The site on this target, a Streptomyces HTH luxR-type domain-containing protein, posed a problem of charge. Its helices and loops carried many arginines and lysines, with a few acids among them, and a binder had to compete with water for these long, flexible side chains. The starting design was a helical minibinder of 88 residues. All structures and outcomes here were computed rather than measured, each effect resting on an assessment of a predicted interface.

Target sequence: MPAHSPPVPLVRLTPRESEILGLVADGLGNSEIAARIGLAEDTVKTNLRSIRTKLGRSRRPALADMACRAGHVARPKGAEAARPEISDEETTTLRLLAQGAGAREVAKAQLMSHHTAKKHIRRLLDKMDASDAAHGVSLAWSWHILNSDEGARSR

Starting binder sequence: MKKLEKLEYELAEAFAEKGLGDYDDGADFLEFFITALREKLGRKVKLDEITLEDVLEVAEKMHKKMGKDFFNEDELEKEVEKILKKYQ

The predicted pose of the binder on its target:
Amino acid sequence: MPAHSPPVPLVRLTPRESEILGLVADGLGNSEIAARIGLAEDTVKTNLRSIRTKLGRSRRPALADMACRAGHVARPKGAEAARPEISDEETTTLRLLAQGAGAREVAKAQLMSHHTAKKHIRRLLDKMDASDAAHGVSLAWSWHILNSDEGARSR
Amino acid sequence: MKKLEKLEYELAEAFAEKGLGDYDDGADFLEFFITALREKLGRKVKLDEITLEDVLEVAEKMHKKMGKDFFNEDELEKEVEKILKKYQ
Repeated sequence: MPAHSPPVPLVRLTPRESEILGLVADGLGNSEIAARIGLAEDTVKTNLRSIRTKLGRSRRPALADMACRAGHVARPKGAEAARPEISDEETTTLRLLAQGAGAREVAKAQLMSHHTAKKHIRRLLDKMDASDAAHGVSLAWSWHILNSDEGARSR
Repeated sequence: MKKLEKLEYELAEAFAEKGLGDYDDGADFLEFFITALREKLGRKVKLDEITLEDVLEVAEKMHKKMGKDFFNEDELEKEVEKILKKYQ
């Protein structure tokens, strides 16, 4: 099934949901988001459930990817830093994370043990100065390691 | 599978809240837990049999013993064995 048409856009998100999604892409956890915008942590969780339902993605890096693809996240924290050198293997890892893959899926796709995949992902995120996979995906978009053409194409 | 996805993100949130790991570690730990449980029971395990509380109990005990490197299959099997009667 070709994915030429853009995915359902973020227009269904409320202003609050959009704000929370942007902070997820910056690598903030739920308590940090709650503190930043003056909400109870349970309210942040409720908004994230709604976001997940509206976007059809459950994992935070996939939510970040959707936000970046739609142009909702322009400059994540750290985007102004010099772009690190990212290999083809590391680019593939970032694409997998953006699609919602965890370490076990990365391990299968890239032919490594689960332990090795976890170390590989940690090293990649550290190299990017990313606080977590969602933040790493957002940085990858800002540095044009990920882009609409490649992310839109199914295999 | 909606039940698996719900358990995964609830675990992800609980892991971050409890300092057990980041949001991605919870989903990975769930897979290890299910694998260990299947090994010890010798049968398939249905998602309906798994509670967030049991997974967190095991994760917390392992984290207390081992710190951030608590993804250890041998230790996980020992901890899962302690709760095995809940699944018989």

Trial 1 made the changes E17D and D25G in the starting binder. Glu17 in helix 1 had formed a salt bridge with target Lys45 while lying near target Glu41, and Asp25 in helix 2 had paired with target Lys118. The variant was a far poorer predicted binder, with no reliable placement on the target. Shortening one acid and removing the other may have cost both salt bridges, and glycine may also have loosened the helix.

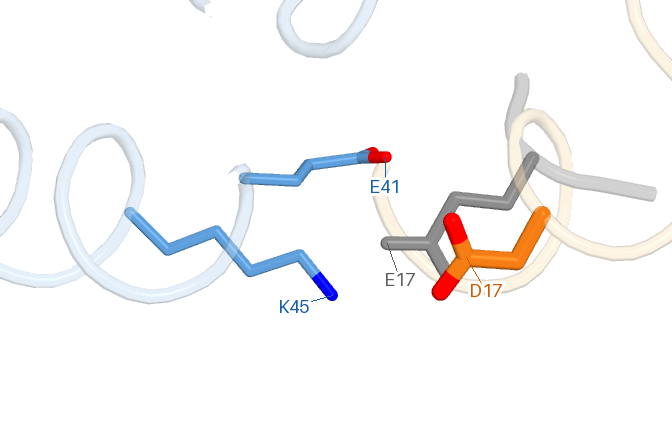
E17D laid onto the earlier pose, with the old side chain in gray, the new one in orange, and target Glu41 and Lys45 in blue. Dashes in these pictures mark polar contacts in a single prediction; the description keeps to bonds found in a majority of the models.

Trial 2, again from the start, combined E8W and E31I. Binder Glu8 in helix 1 had paired with target Arg59, and Glu31 in helix 2 had lain against target Arg104 in a salt bridge. A much poorer predicted binder resulted, and its pose was uncertain. Hydrophobic side chains cannot offset an arginine's charge, a likely cause, though neither change was tested alone.

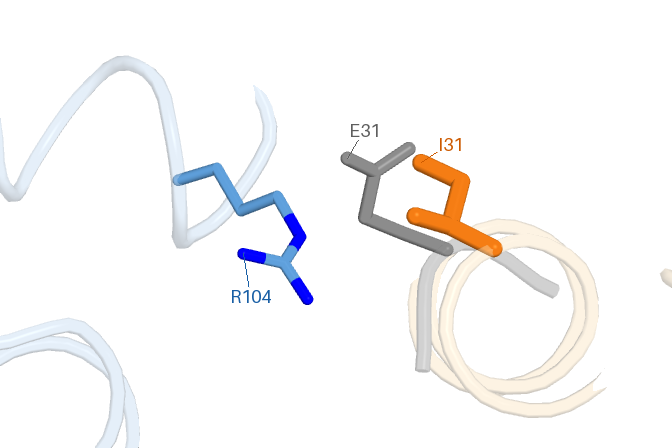
E31I beside target Arg104.

Trial 3 introduced Y9N and T35A. Binder Tyr9 in helix 1 had rested against target Arg49 and Arg52, while Thr35 in helix 2 had no lasting contact. This was a far better predicted binder and became the running best. Asn9 stayed against Arg52 and hydrogen-bonded to target Ser58, and Ala35 still lacked a steady partner. Elsewhere, binder Asp22 met target Asp132, binder Asp28 engaged target Arg59 and the Ala103 backbone, and binder Glu13 lost its hydrogen bond to target Asn30. The gain may have come from a resettled interface, but neither change could be given the credit.

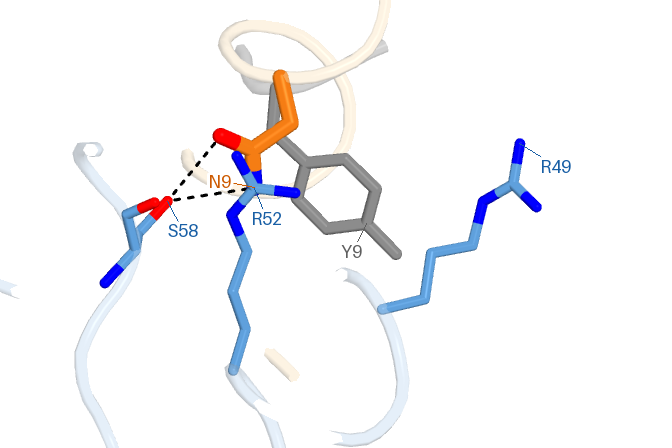
Y9N with target Arg49, Arg52 and Ser58.

Trial 4 tested F32D in helix 2, where the binder's phenylalanine ring had leaned on target His114. The change gave a far poorer predicted binder, for which no dependable pose emerged. One possible reason was that another carboxylate, on the same helical face as binder Asp25 and Asp28, crowded too much negative charge together.

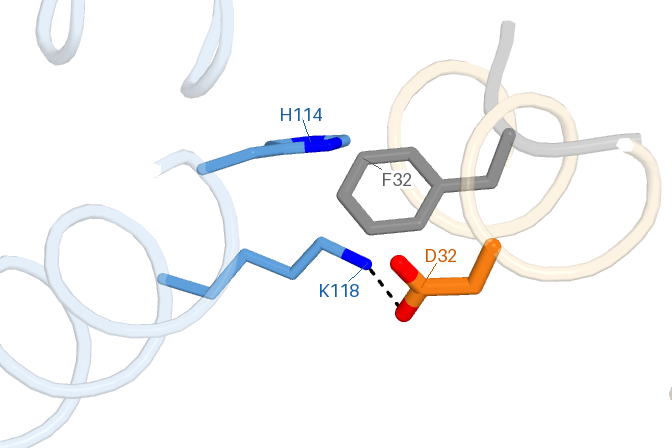
F32D near target His114 and Lys118.

Trial 5 applied D25Q to the same running best, replacing the binder acid that paired with target Lys118. It too was a much poorer predicted binder, and its contacts could not be assigned. Glutamine can hydrogen-bond but has no charge, so Lys118 was probably left short of acidic partners.

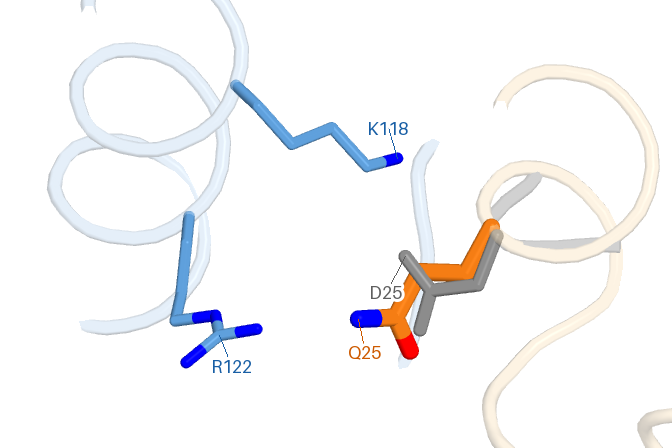
D25Q laid onto the earlier pose, with target Lys118 and Arg122.

Trial 6 made D25Q and F32D together, replacing both the acid at target Lys118 and the ring at target His114. The pair produced a better predicted binder, which took over as the running best. Binder Asp32 formed salt bridges with target Arg104 and Lys118 and a hydrogen bond to His114, while Gln25 only grazed target Arg122. Binder Asp28 gave up its bridge to Lys118 and settled against target Gly102. Since each change had been harmful alone, their effects depended on each other. The likely explanation was that this patch favored an acid at either binder position 25 or 32, but not both, and that position 32 reached more partners.

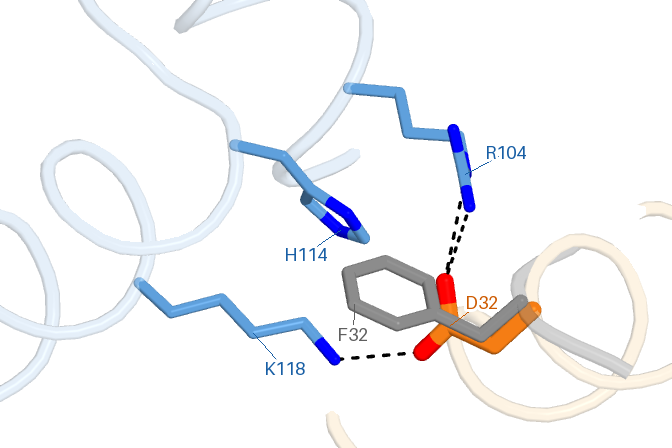
F32D among target Arg104, His114 and Lys118.

Trial 7 paired N9K with Q25D. Binder Asn9 had touched target Arg52 and hydrogen-bonded to Ser58, and Gln25 had brushed target Arg122. The outcome was a far poorer predicted binder without a trustworthy pose. Lysine may have been repelled by Arg52, and restoring Asp25 recreated the cluster of acids from trial 4. Either could have been responsible.

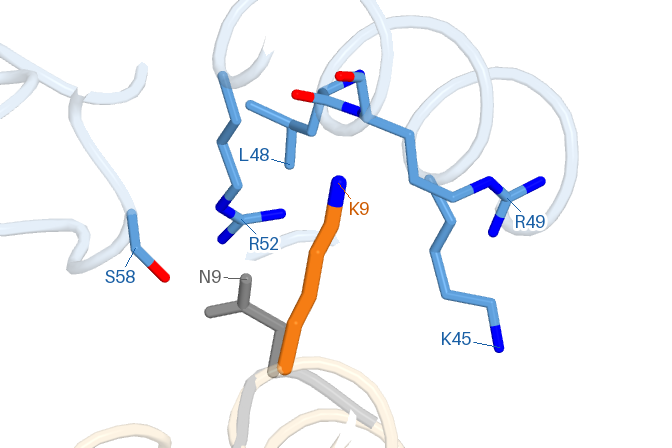
N9K laid onto the earlier pose, with target Lys45, Leu48, Arg49, Arg52 and Ser58.

Trial 8 reversed a charge with E31K, at a helix 2 position that lay against target Arg104. Compared with the running best, this was a much poorer predicted binder, and its position was unresolved. A lysine so near target Arg104 and Arg59 would be expected to meet repulsion where the glutamate had been attracted.

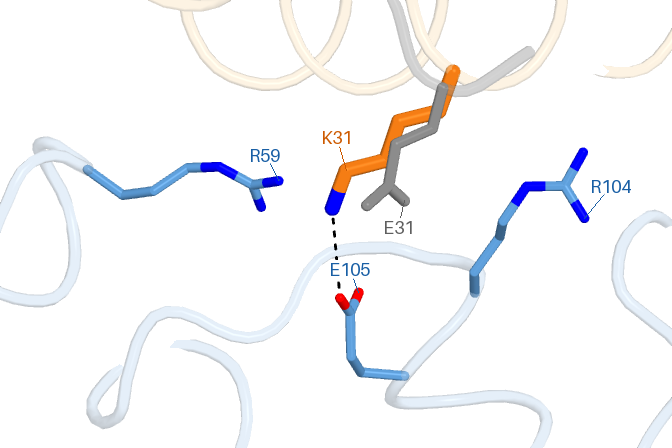
E31K with target Arg59, Arg104 and Glu105.

Trial 9 made D24W near the beginning of helix 2. Binder Asp24 had touched target Ala133 and hydrogen-bonded to its backbone, close to the like charge of target Asp132. Tryptophan made for a far poorer predicted binder that could not be placed with confidence. Losing the backbone bond, or adding so large a ring, probably outweighed any relief from separating the two acids.

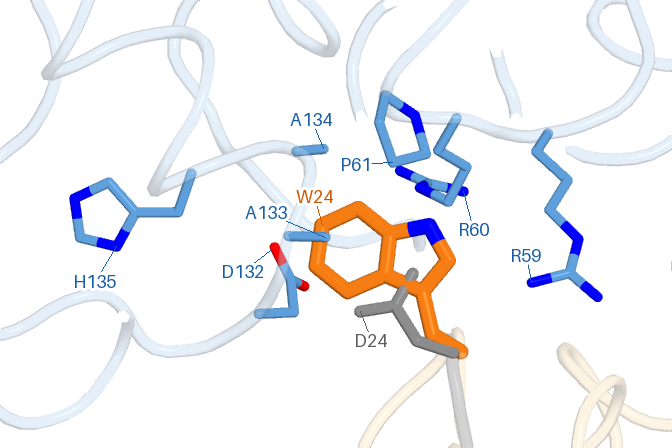
D24W laid onto the earlier pose, with target Arg59, Arg60, Pro61 and Asp132 through His135.

Trial 10 combined Y23L and A35R in helix 2. Binder Tyr23 had lain against target Gly29 and Arg60 and hydrogen-bonded to the Asn30 backbone, while Ala35 had just reached target Arg104. The design was a much poorer predicted binder, with no clear pose. Leucine lacks tyrosine's flat ring and hydroxyl, and the new arginine may have faced Arg104, so both changes were plausible causes.

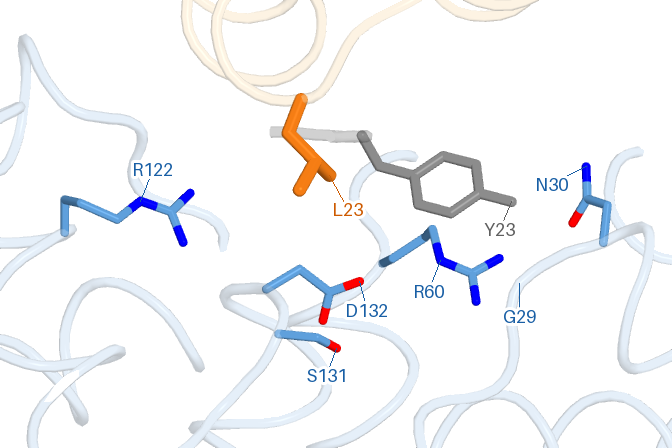
Y23L with target Gly29, Asn30, Arg60, Arg122, Ser131 and Asp132.

Trial 11 brought in M1N and E13Q. At the binder's N-terminus, Met1 had touched target Arg52, and Glu13 in helix 1 had formed a salt bridge with that arginine while resting on target Lys45. This yielded a far poorer predicted binder whose contacts were uncertain. Both changes altered partners of Arg52, which suggested that its surroundings mattered, without showing whether packing or charge counted more.

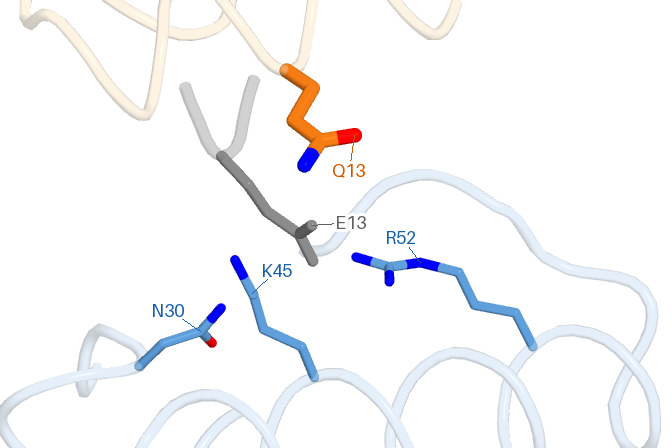
E13Q laid onto the earlier pose, with target Asn30, Lys45 and Arg52.

Trial 12 joined E13L to E73R. Binder Glu13 had contacted target Lys45 and Arg52, and Glu73 in helix 4 had made glancing contact with target His114. Again the variant was a far poorer predicted binder and had no settled placement. Removing two acids and adding an arginine presumably suited the basic surface badly. The result agreed with a role for Glu13, although that residue was never changed alone.

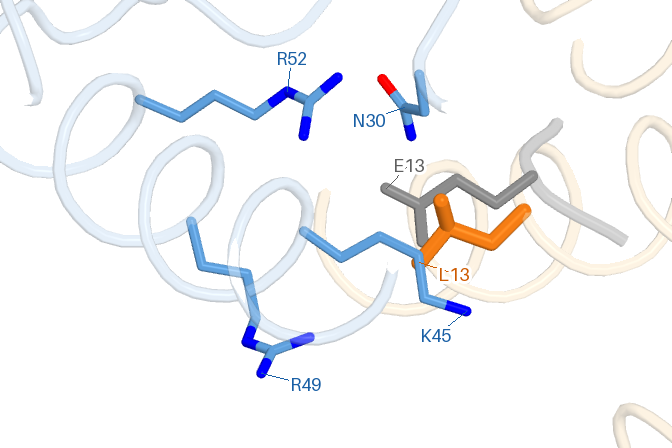
E13L laid onto the earlier pose, with target Asn30, Lys45, Arg49 and Arg52.

Trial 13 made N9Y, returning to the starting residue where binder Asn9 had contacted target Arg52 and hydrogen-bonded to Ser58. It was a better predicted binder and was carried forward as the running best. Tyr9 lay against both of those residues. The binder's N-terminus also adjusted: Met1 met target Gln99, Lys2 reached target Glu105 while nearing the like charge of Arg59, and Glu5 lost its packing against Ser58. An aromatic ring probably offered Arg52 a broader surface than a small amide did. This hinted that T35A had driven the gain in trial 3, but the background had since changed.

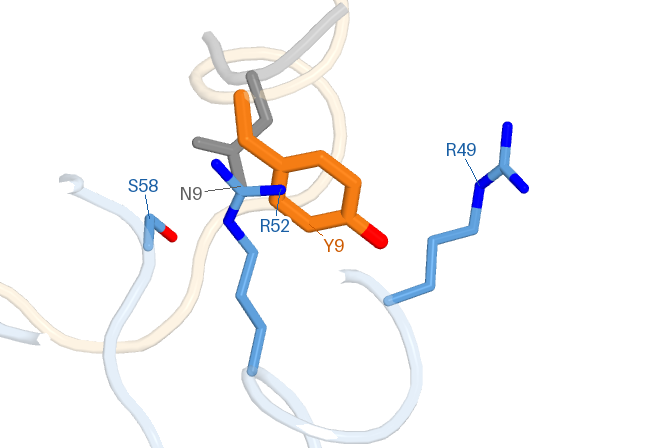
N9Y with target Arg49, Arg52 and Ser58.

Trial 14 examined E17Y in helix 1, where binder Glu17 had lain along target Lys45 in a salt bridge, near target Glu41. The tyrosine variant was a much poorer predicted binder, lacking a reliable pose. Taken with trial 1, this suggested that Lys45 favored an acid with glutamate's reach, despite the neighboring negative charge.

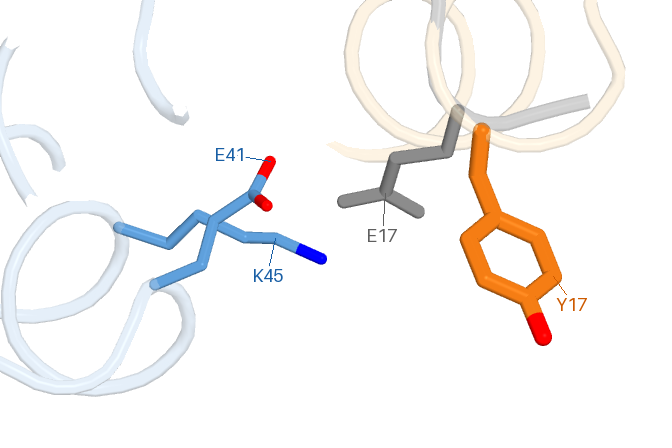
E17Y laid onto the earlier pose, with target Glu41 and Lys45.

Trial 15 tested Q25Y, at the helix 2 glutamine that had skimmed target Arg122. The result was a far poorer predicted binder. The pose shifted, Tyr25 made only faint contact with target Lys118, and binder Met1 and Lys2 lost their contacts with target Gln99 and Glu105. The bulky ring may have displaced the binder while gaining little of its own.

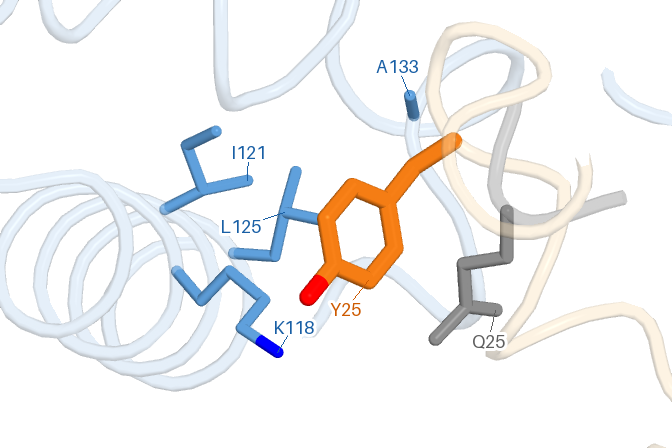
Q25Y with the old binder laid onto the new pose, showing target Lys118, Ile121, Leu125 and Ala133.

The best design overall came from trial 13. It differed from the start by D25Q, F32D and T35A, and it was a far better predicted binder, with a confidently modelled interface.

Final binder sequence: MKKLEKLEYELAEAFAEKGLGDYDQGADFLEDFIAALREKLGRKVKLDEITLEDVLEVAEKMHKKMGKDFFNEDELEKEVEKILKKYQ

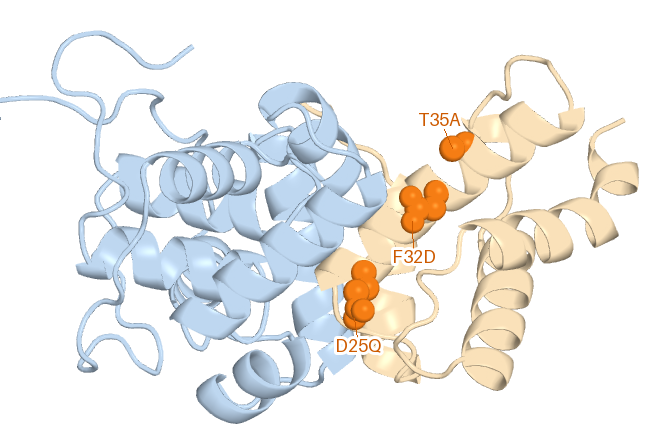
The whole final complex, with the target in pale blue, the binder in pale orange, and the side chains that differ from the start as orange spheres.

The predictions favored a binder that met this basic surface with carefully placed acids. On helix 1, these were Glu8, Glu13 and Glu17, facing target Arg59, Arg52 and Lys45 respectively. On helix 2, Asp28 and Glu31 paired with target Arg59 in the final model, and Asp32 engaged target Arg104, His114 and Lys118. Binder Asp32 was favored only alongside neutral Gln25. Tyrosines at binder positions 9 and 23 supplied flat surfaces for target Arg52 and Arg60, while binder Tyr23 and Asp24 hydrogen-bonded to the target backbone. Alanine was retained at binder position 35, though the evidence there, as at 8, 13 and 23, came only from paired changes, and Asp28 was never varied. The predictions disfavored adding positive charge opposite the target's arginines, removing a salt-bridging acid without a replacement, keeping acids at both binder positions 25 and 32, and placing large aromatic rings at 17, 24 or 25.